# Minibinder contacts on asialoglycoprotein receptor 2-like

This site poses a mixed chemical problem. Its strands offer backbone groups that can form hydrogen bonds, while the side chains around them range from aromatic and aliphatic to charged. The target is asialoglycoprotein receptor 2-like from Xenopus tropicalis, possibly a single domain of it, and the binder is a 69-residue miniprotein with two strands and two helices.

Target sequence: MSHNYKGFLVTSWDGAKAACEQMNSHLIVINSKEEQEYIAQISLKMSAWIGLTDTDGEWKWEDKTLYNPTQTYWIEGQPDNWAGHGKGGGEDCVTSSTEGKWNDDQCSEKYYFICEKKRETK

Starting binder: RIKYMLIEVPTPKKTFYIPISPEKTNPGLTKEKALENIKRFKEQLKTEKNPYLRQAKEKIIKALEELYQ

Folding the sequences together gives this model.
């Protein structure tokens, strides 16, 4: 049976990144409490990929803005390899969880996602 | 080539997009979960004063109704 029914696009983190790039956008970047609260408010009560990964030992945002450890919104106790400075092994990708706070997960897991694009007048 | 429907949600500085695949879906958001979200957003809209959040929730409701009606 084909699974051709309608719904949200659900994919790996890399798949989500590629889909956002197809739309000239990137996975969401959350650099302020206002952005965090907005994203939490529009949540579908499902984990969603966001544009934060630790694939080479440092947390990096998809729009290249600096990861600021004082402006993070992790679920309590996450990420468990944060203090290791690249320890923890393997790739970690980040979701906005059902309550909007962040959780690290295997990048191969499948979640829906939100893309963002800067509003520039042209 | 994948065709998407997009829930487009503006803020003063950014536009957010939630991709919806009318032709290539997997077991993502079920109809039951979509109805729960519609009910929740409609209830929240009774007291929502932020114009960007009102617009976002209204657009999401409309998209979910079009997909799961």
């Amino acid at each position: 049976m084909s699974h051709n029914y309608k719904g949200f696009l659900v994919t790996s983190w890399d798949g989500a990144k590629a889909a956002c790039e197809q739309m000239n956008s990137h996975l969401i970047v959350i650099n302020s409490k206002e952005e965090q609260e907005y994203i939490a408010q529009i949540s579908l009560k499902m984990s969603a990929w966001i544009g934060l990964t630790d694939t080479d030992g440092e947390w990096k945002w998809e729009d290249k803005t600096l990861y600021n450890p004082t402006q993070t919104y992790w679920i309590e106790g996450q990420p468990d390899n944060w203090a290791g400075h690249g320890k923890g092994g393997g790739e970690d990708c980040v979701t906005s969880s059902t309550e909007g706070k962040w959780n690290d997960d295997q990048c191969s897991e499948k979640y829906y996602f939100i893309c963002e694009k800067k509003r520039e007048t042209k | 080539r994948i065709k998407y429907m997009l829930i487009e949600v503006p803020t003063p500085k950014k536009t957010f997009y939630i991709p919806i695949s009318p032709e290539k879906t997997n077991p993502g958001l079920t109809k039951e979960k979509a109805l729960e979200n519609i009910k929740r957003f409609k209830e929240q809209l009774k007291t929502e004063k932020n114009p960007y959040l009102r617009q976002a929730k209204e657009k999401i409701i409309k998209a979910l109704e079009e997909l799961y009606q």

All structures and changes in binding described here are computed, and none is measured. Each variant is made from the best design so far, the incumbent, and compared with it. Mutations are always in the binder.

## Strand 2 and the target's hydrophobic surface

I18E puts a carboxylate on strand 2, where the isoleucine rests against target F8, Y112 and I114. The mutation is expected to hurt. The glutamate only grazes target L44, and binder P19 loses its backbone hydrogen bond to target L9. The likely cause is that a charged group cannot replace nonpolar packing here and unsettles the adjoining strand.

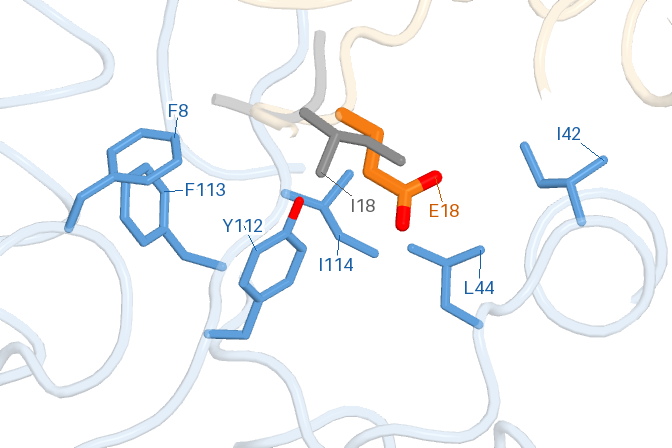
I18E near target F8, Y112 and I114, with the old side chain gray, the new one orange and target residues blue. Here and below, any dashes link polar atoms that lie close in one sampled model; the description keeps to bonds found in a majority of the models.

L6P and L29V replace a strand 1 leucine that touches target M23 and a loop leucine that touches target F8 and M46. The prediction is essentially unchanged, and like any tie, the variant is not carried forward. Both new residues keep the same partners, which may explain the tolerance.

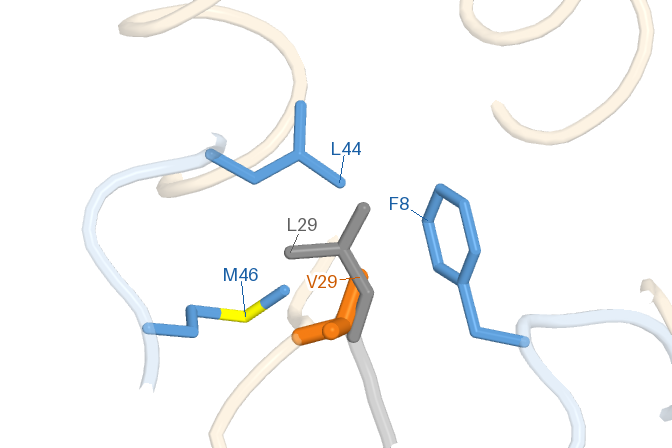
L29V with target F8, L44 and M46.

## Helix 1 and the start of strand 2

Q44E adds a negative charge on helix 1, where the glutamine only brushes target Q41. It comes out level with the incumbent. The glutamate is just as peripheral, and although binder K57 loses its hydrogen bond to target Q41, binder L67 gains contact with target F8.

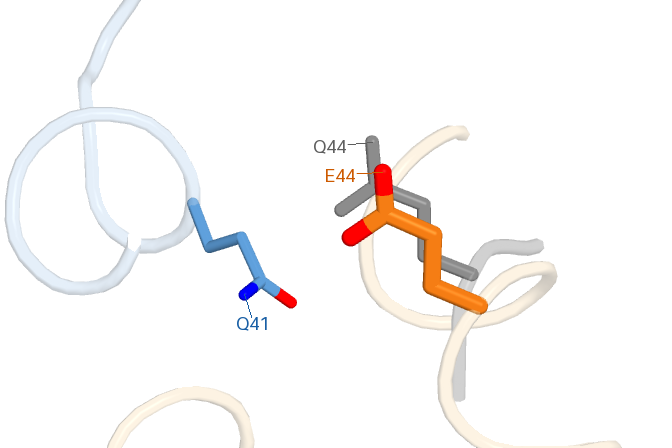
Q44E beside target Q41.

F16M removes a strand 2 ring that sits among target I28, Y38, I39, I114 and E116. This is expected neither to help nor to hurt. Methionine still reaches the target isoleucines, suggesting that a flexible nonpolar chain can do much of the ring's work.

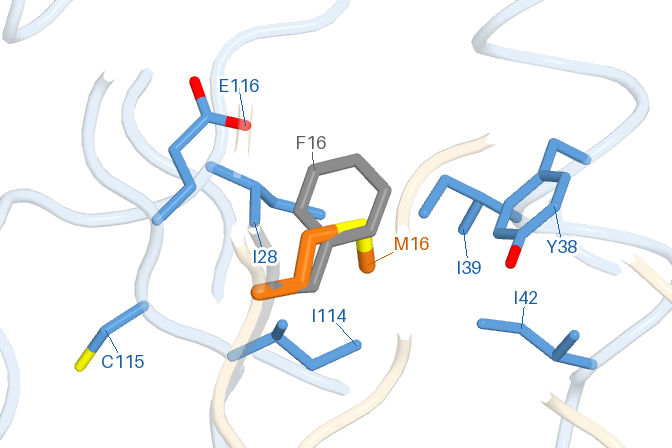
F16M among target I28, Y38, I39 and I114.

R40W is paired with I60M. The helix 1 arginine hydrogen bonds to the target S43 backbone and lies against the similarly charged target K45, while the helix 2 isoleucine touches target I42. Predicted binding stays about the same. Tryptophan keeps the contact with target K45 but sheds both the like charge and the hydrogen bond, effects that may cancel. Methionine finds other nonpolar partners in target F8 and L44.

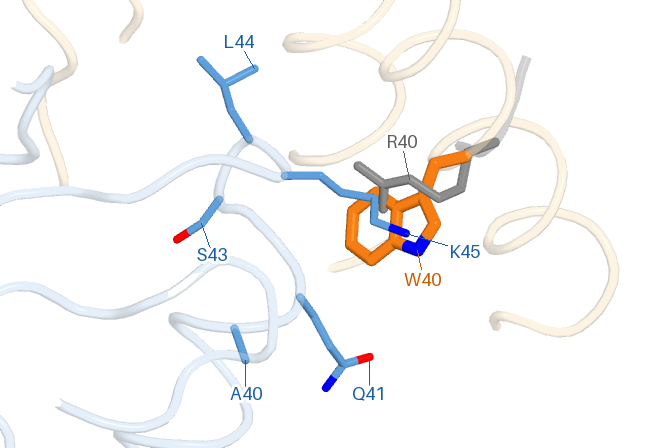
R40W near target S43, L44 and K45.

K14G and R40F change that same arginine along with a strand 2 lysine, which forms salt bridges with target E35 and E116 and hydrogen bonds to the target V29 backbone. The pair ties in the prediction. Phenylalanine lies against target K45, and glycine gives up the lysine's interactions. Binder K13 now pairs with target E35, perhaps compensating.

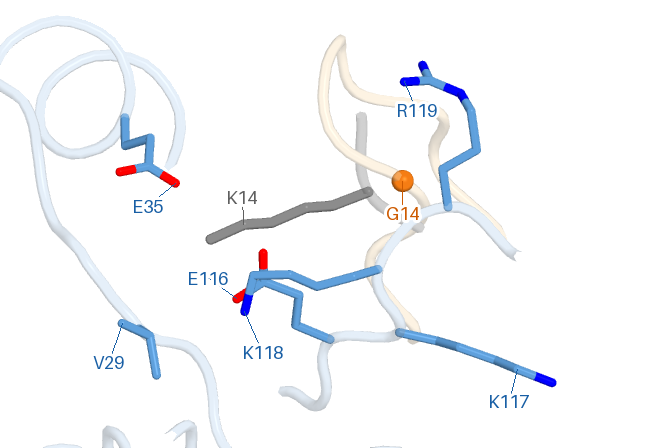
K14G with target V29, E35 and E116.

T15H alters a strand 2 residue whose backbone pairs with that of target K117. No real change in binding is expected. Histidine keeps the pairing and adds contact with target R119, consistent with a position that contributes mostly through its main chain.

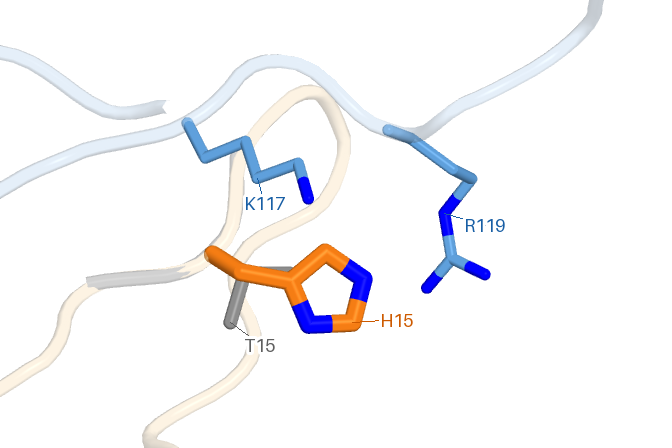
T15H beside target K117 and R119.

## Polar edges of the interface

T25G removes a loop side chain that only skims target Y5 and G7. The computed outcome is neutral. Glycine remains loosely near target Y5 and binder N26 lets go of target V10, so this stretch probably contributes little in this pose.

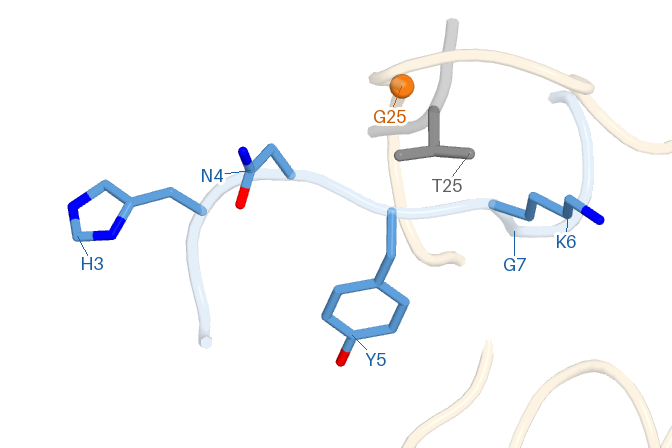
T25G near target Y5, K6 and G7.

K14N puts an uncharged amide in place of the lysine that bridges target E35 and E116. It comes out neither ahead nor behind. Asparagine hydrogen bonds to target E116 and touches target K117 and K118. Together with the glycine variant, this suggests that the lysine's salt bridges are dispensable, as exposed ion pairs competing with water often are.

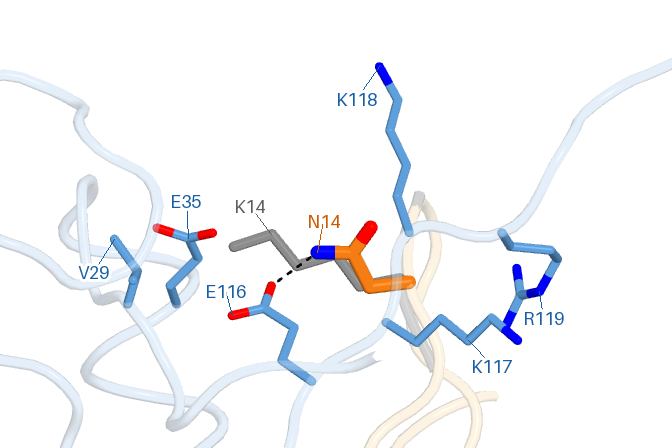
K14N with target E35, E116, K117 and K118.

## Helix 2 and strand 2 around the target's isoleucines

I60D places a short acidic side chain where helix 2 meets target I42. The variant comes out behind in the prediction. The pose shifts, aspartate hydrogen bonds to target S47, and strand 1 changes partners, with binder I7 leaving target F8 for target Y38. Since methionine is tolerated here, the likely problem is the loss of nonpolar character.

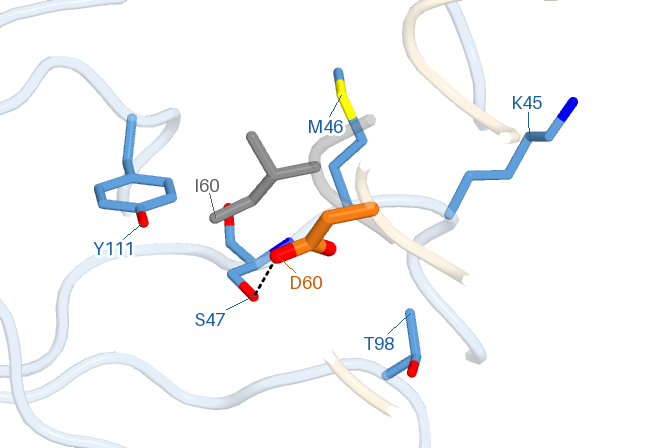
I60D near target M46 and S47, with the old binder laid onto the new pose.

F16W enlarges the ring lying among target I28, Y38, I39, I114 and E116. The prediction puts it on a par with the incumbent. Tryptophan additionally reaches target E35 and I42 and hydrogen bonds to target E116, but binder V9 loses target Y38 and binder I18 loses target I114. The larger ring may gain at its neighbors' expense.

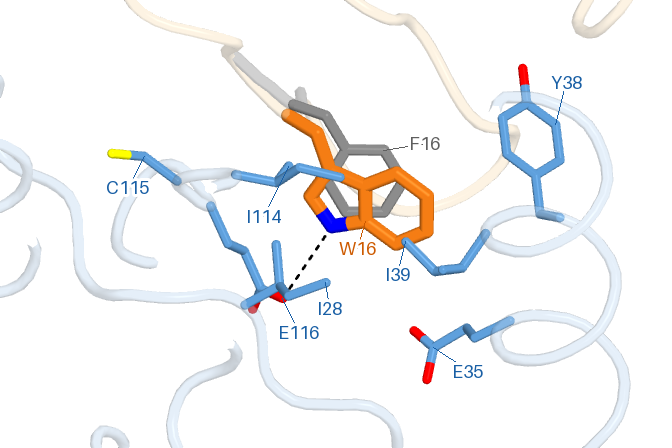
F16W among target I28, E35, Y38 and E116.

F16Y adds a hydroxyl to the same ring, while P19E replaces a strand 2 proline that pairs with the target L9 backbone and contacts target L9, M23 and F113. Together they are expected to make little difference. Tyrosine hydrogen bonds to target E35, whereas glutamate retains only packing against target L9. A gain may offset a loss, but neither mutation is tested alone.

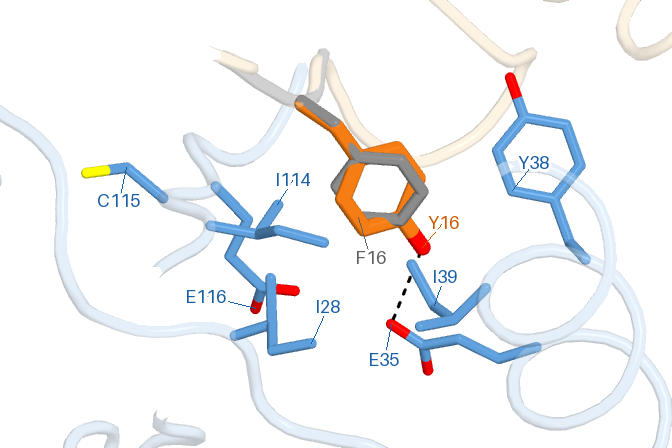
F16Y with target E35, Y38, I39 and E116.

## The central loop and the target's N-terminal segment

P22E and E58I change a loop proline in glancing contact with target N4 and K6 and a helix 2 glutamate with no consistent target partner. The result is a predicted draw. The new glutamate hardly engages target K6 despite their opposite charges, and the isoleucine finds no lasting contact, so both probably sit too far out to matter.

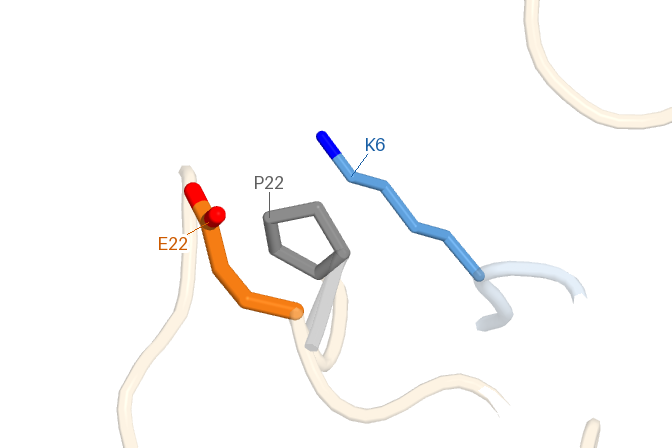
P22E beside target K6.

Y4F removes the hydroxyl from a strand 1 tyrosine that lies on target L9, A19 and M23, and L64A shortens a helix 2 leucine that meets target F8. This combination is expected to hurt. Phenylalanine keeps the old partners and adds target Q22, and alanine still touches target F8. However, binder I7 loses target F8 and binder I18 loses target Y112. Looser hydrophobic packing is a plausible cause, though neither mutation can be singled out.

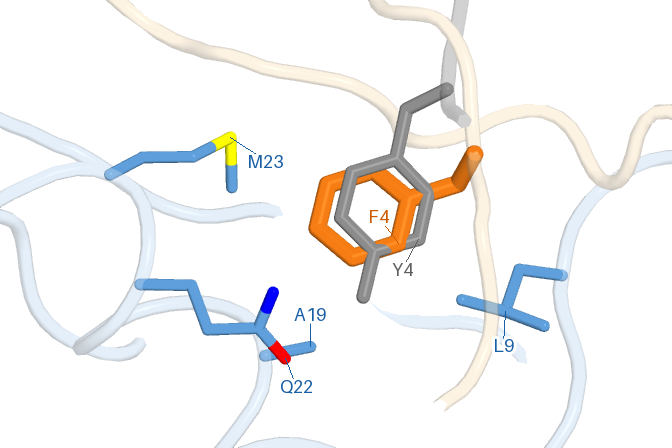
Y4F with target L9, A19, Q22 and M23.

S21P changes a loop serine that makes a backbone hydrogen bond with target G7. It comes out ahead in the prediction and becomes the incumbent. Proline settles against target L9 and the pose shifts: binder I2 now pairs with the target G7 backbone, and binder R1 contacts target G7 and F8. Some packing is lost, including that of binder I7 against target F8. Proline has no amide hydrogen and restricts the backbone, so it may favor an arrangement in which strand 1 takes over this edge of the target.

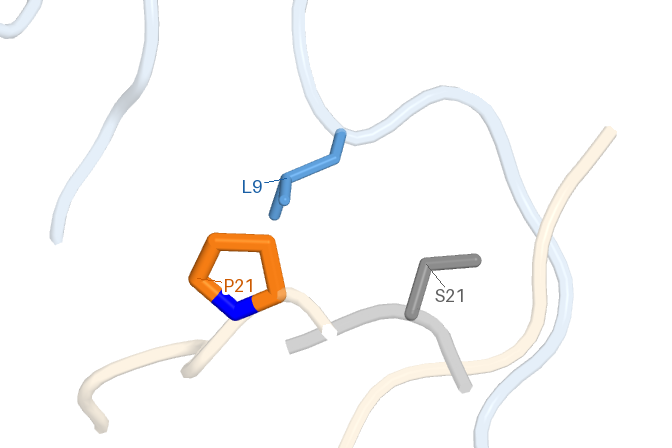
S21P beside target L9, with the old binder laid onto the new pose.

## Strand 1 and the face of helix 1

With P21 in the binder, Y4F is combined with F41T. The tyrosine now pairs with the target Y5 backbone and touches target Y5 and L9, while the helix 1 phenylalanine rests on target I42. The variant falls behind in the prediction. Binder F4 contacts target F8 and L9 without the backbone pairing, threonine has no stable partner, and binder R1 and I2 lose packing. Either a looser strand 1 or the missing helix ring could be responsible.

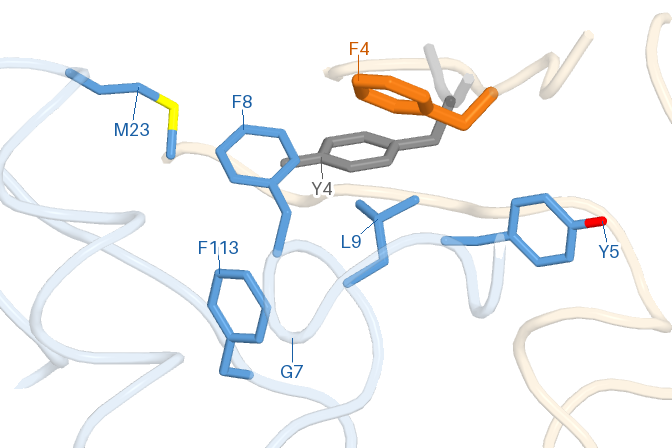
Y4F near target Y5, F8 and L9.

P10Y and F41Y introduce tyrosines at a strand 1 proline that scarcely reaches target Y38 and R119, and at the phenylalanine on target I42. The pair comes out far ahead in the prediction, and both mutations are kept. Binder Y10 lies against target R119 and forms a hydrogen bond involving backbone with target Y38, while binder Y41 hydrogen bonds to the target Q41 backbone. Strand 1 changes register, pairing binder I2 with target F8 and binder Y4 with target K6. Removing a proline may let the strand pair more regularly, and the hydroxyl may anchor helix 1, but their shares cannot be separated.

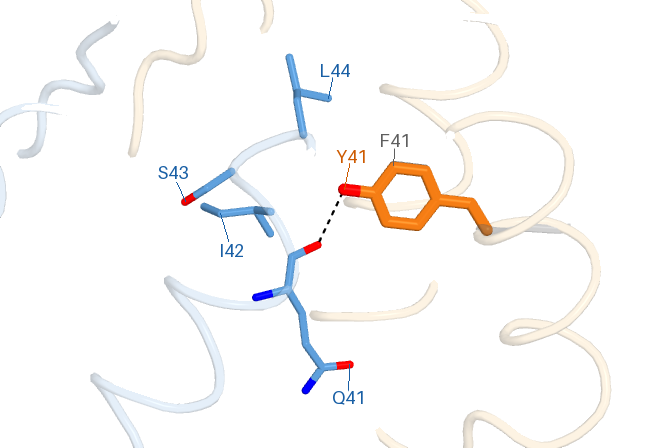
F41Y with target Q41, I42, S43 and L44.

Y4H and N26L replace the tyrosine that now pairs with target K6 and lies across target F8 and V10, and a loop asparagine at the fringe of target K110. They are expected to hurt, so the incumbent stays. Histidine contacts target Y5 and L9, and leucine also reaches target L9. Backbone pairing is lost between binder I2 and target F8 and between binder L6 and target N4. The smaller, more polar ring may hold the register less well, or the leucine may compete for the same surface.

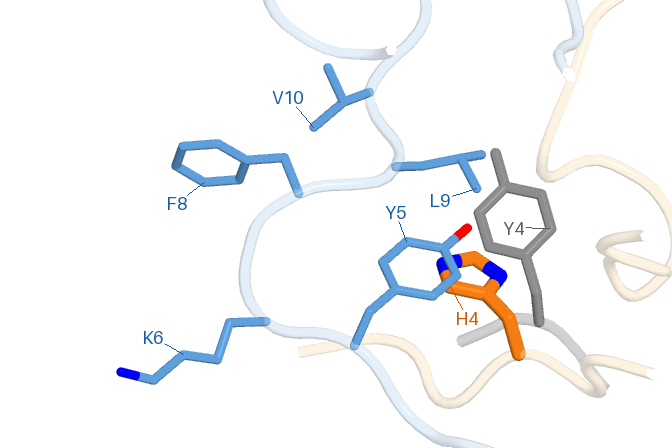
Y4H among target Y5, K6, F8, L9 and V10.

## The whole interface

The best design carries P10Y, S21P and F41Y. It comes out far ahead of the starting binder in the prediction, and its interface is modelled with confidence.

Final binder: RIKYMLIEVYTPKKTFYIPIPPEKTNPGLTKEKALENIKRYKEQLKTEKNPYLRQAKEKIIKALEELYQ

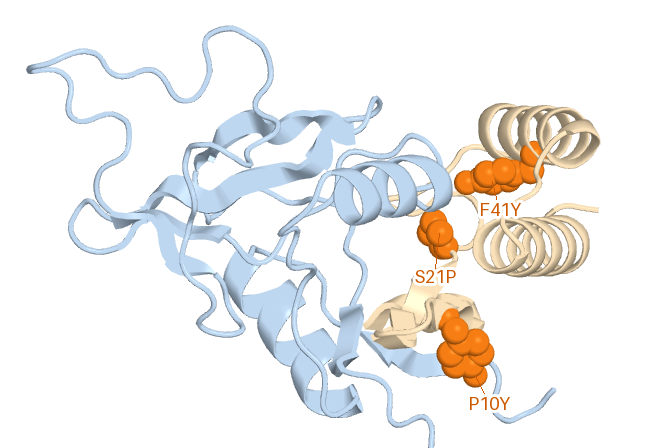
The final complex, with the target pale blue, the binder pale orange and side chains that differ from the start as orange spheres.

The predictions favor backbone pairing with both ends of the target chain. Binder I2, Y4 and L6 pair with target F8, K6 and N4, while binder K13, T15 and Y17 pair with target R119, K117 and C115. This arrangement appears with proline at binder position 21 and tyrosines at 10 and 41, the tyrosines tested only together. Tyrosine is also the safest choice at position 4, since every variant replacing it falls behind, although each carries a second mutation.

Binder positions 18 and 60, which both end up against target I42, are best kept nonpolar. Position 16 accepts methionine or a range of aromatic rings against target I28 and I39. Positions 14, 15, 22, 25, 40, 44 and 58 tolerate the substitutions tried in the starting pose, with no predicted gain. The predictions argue against acidic side chains at 18 or 60 and, less certainly, against small side chains at 41 or 64.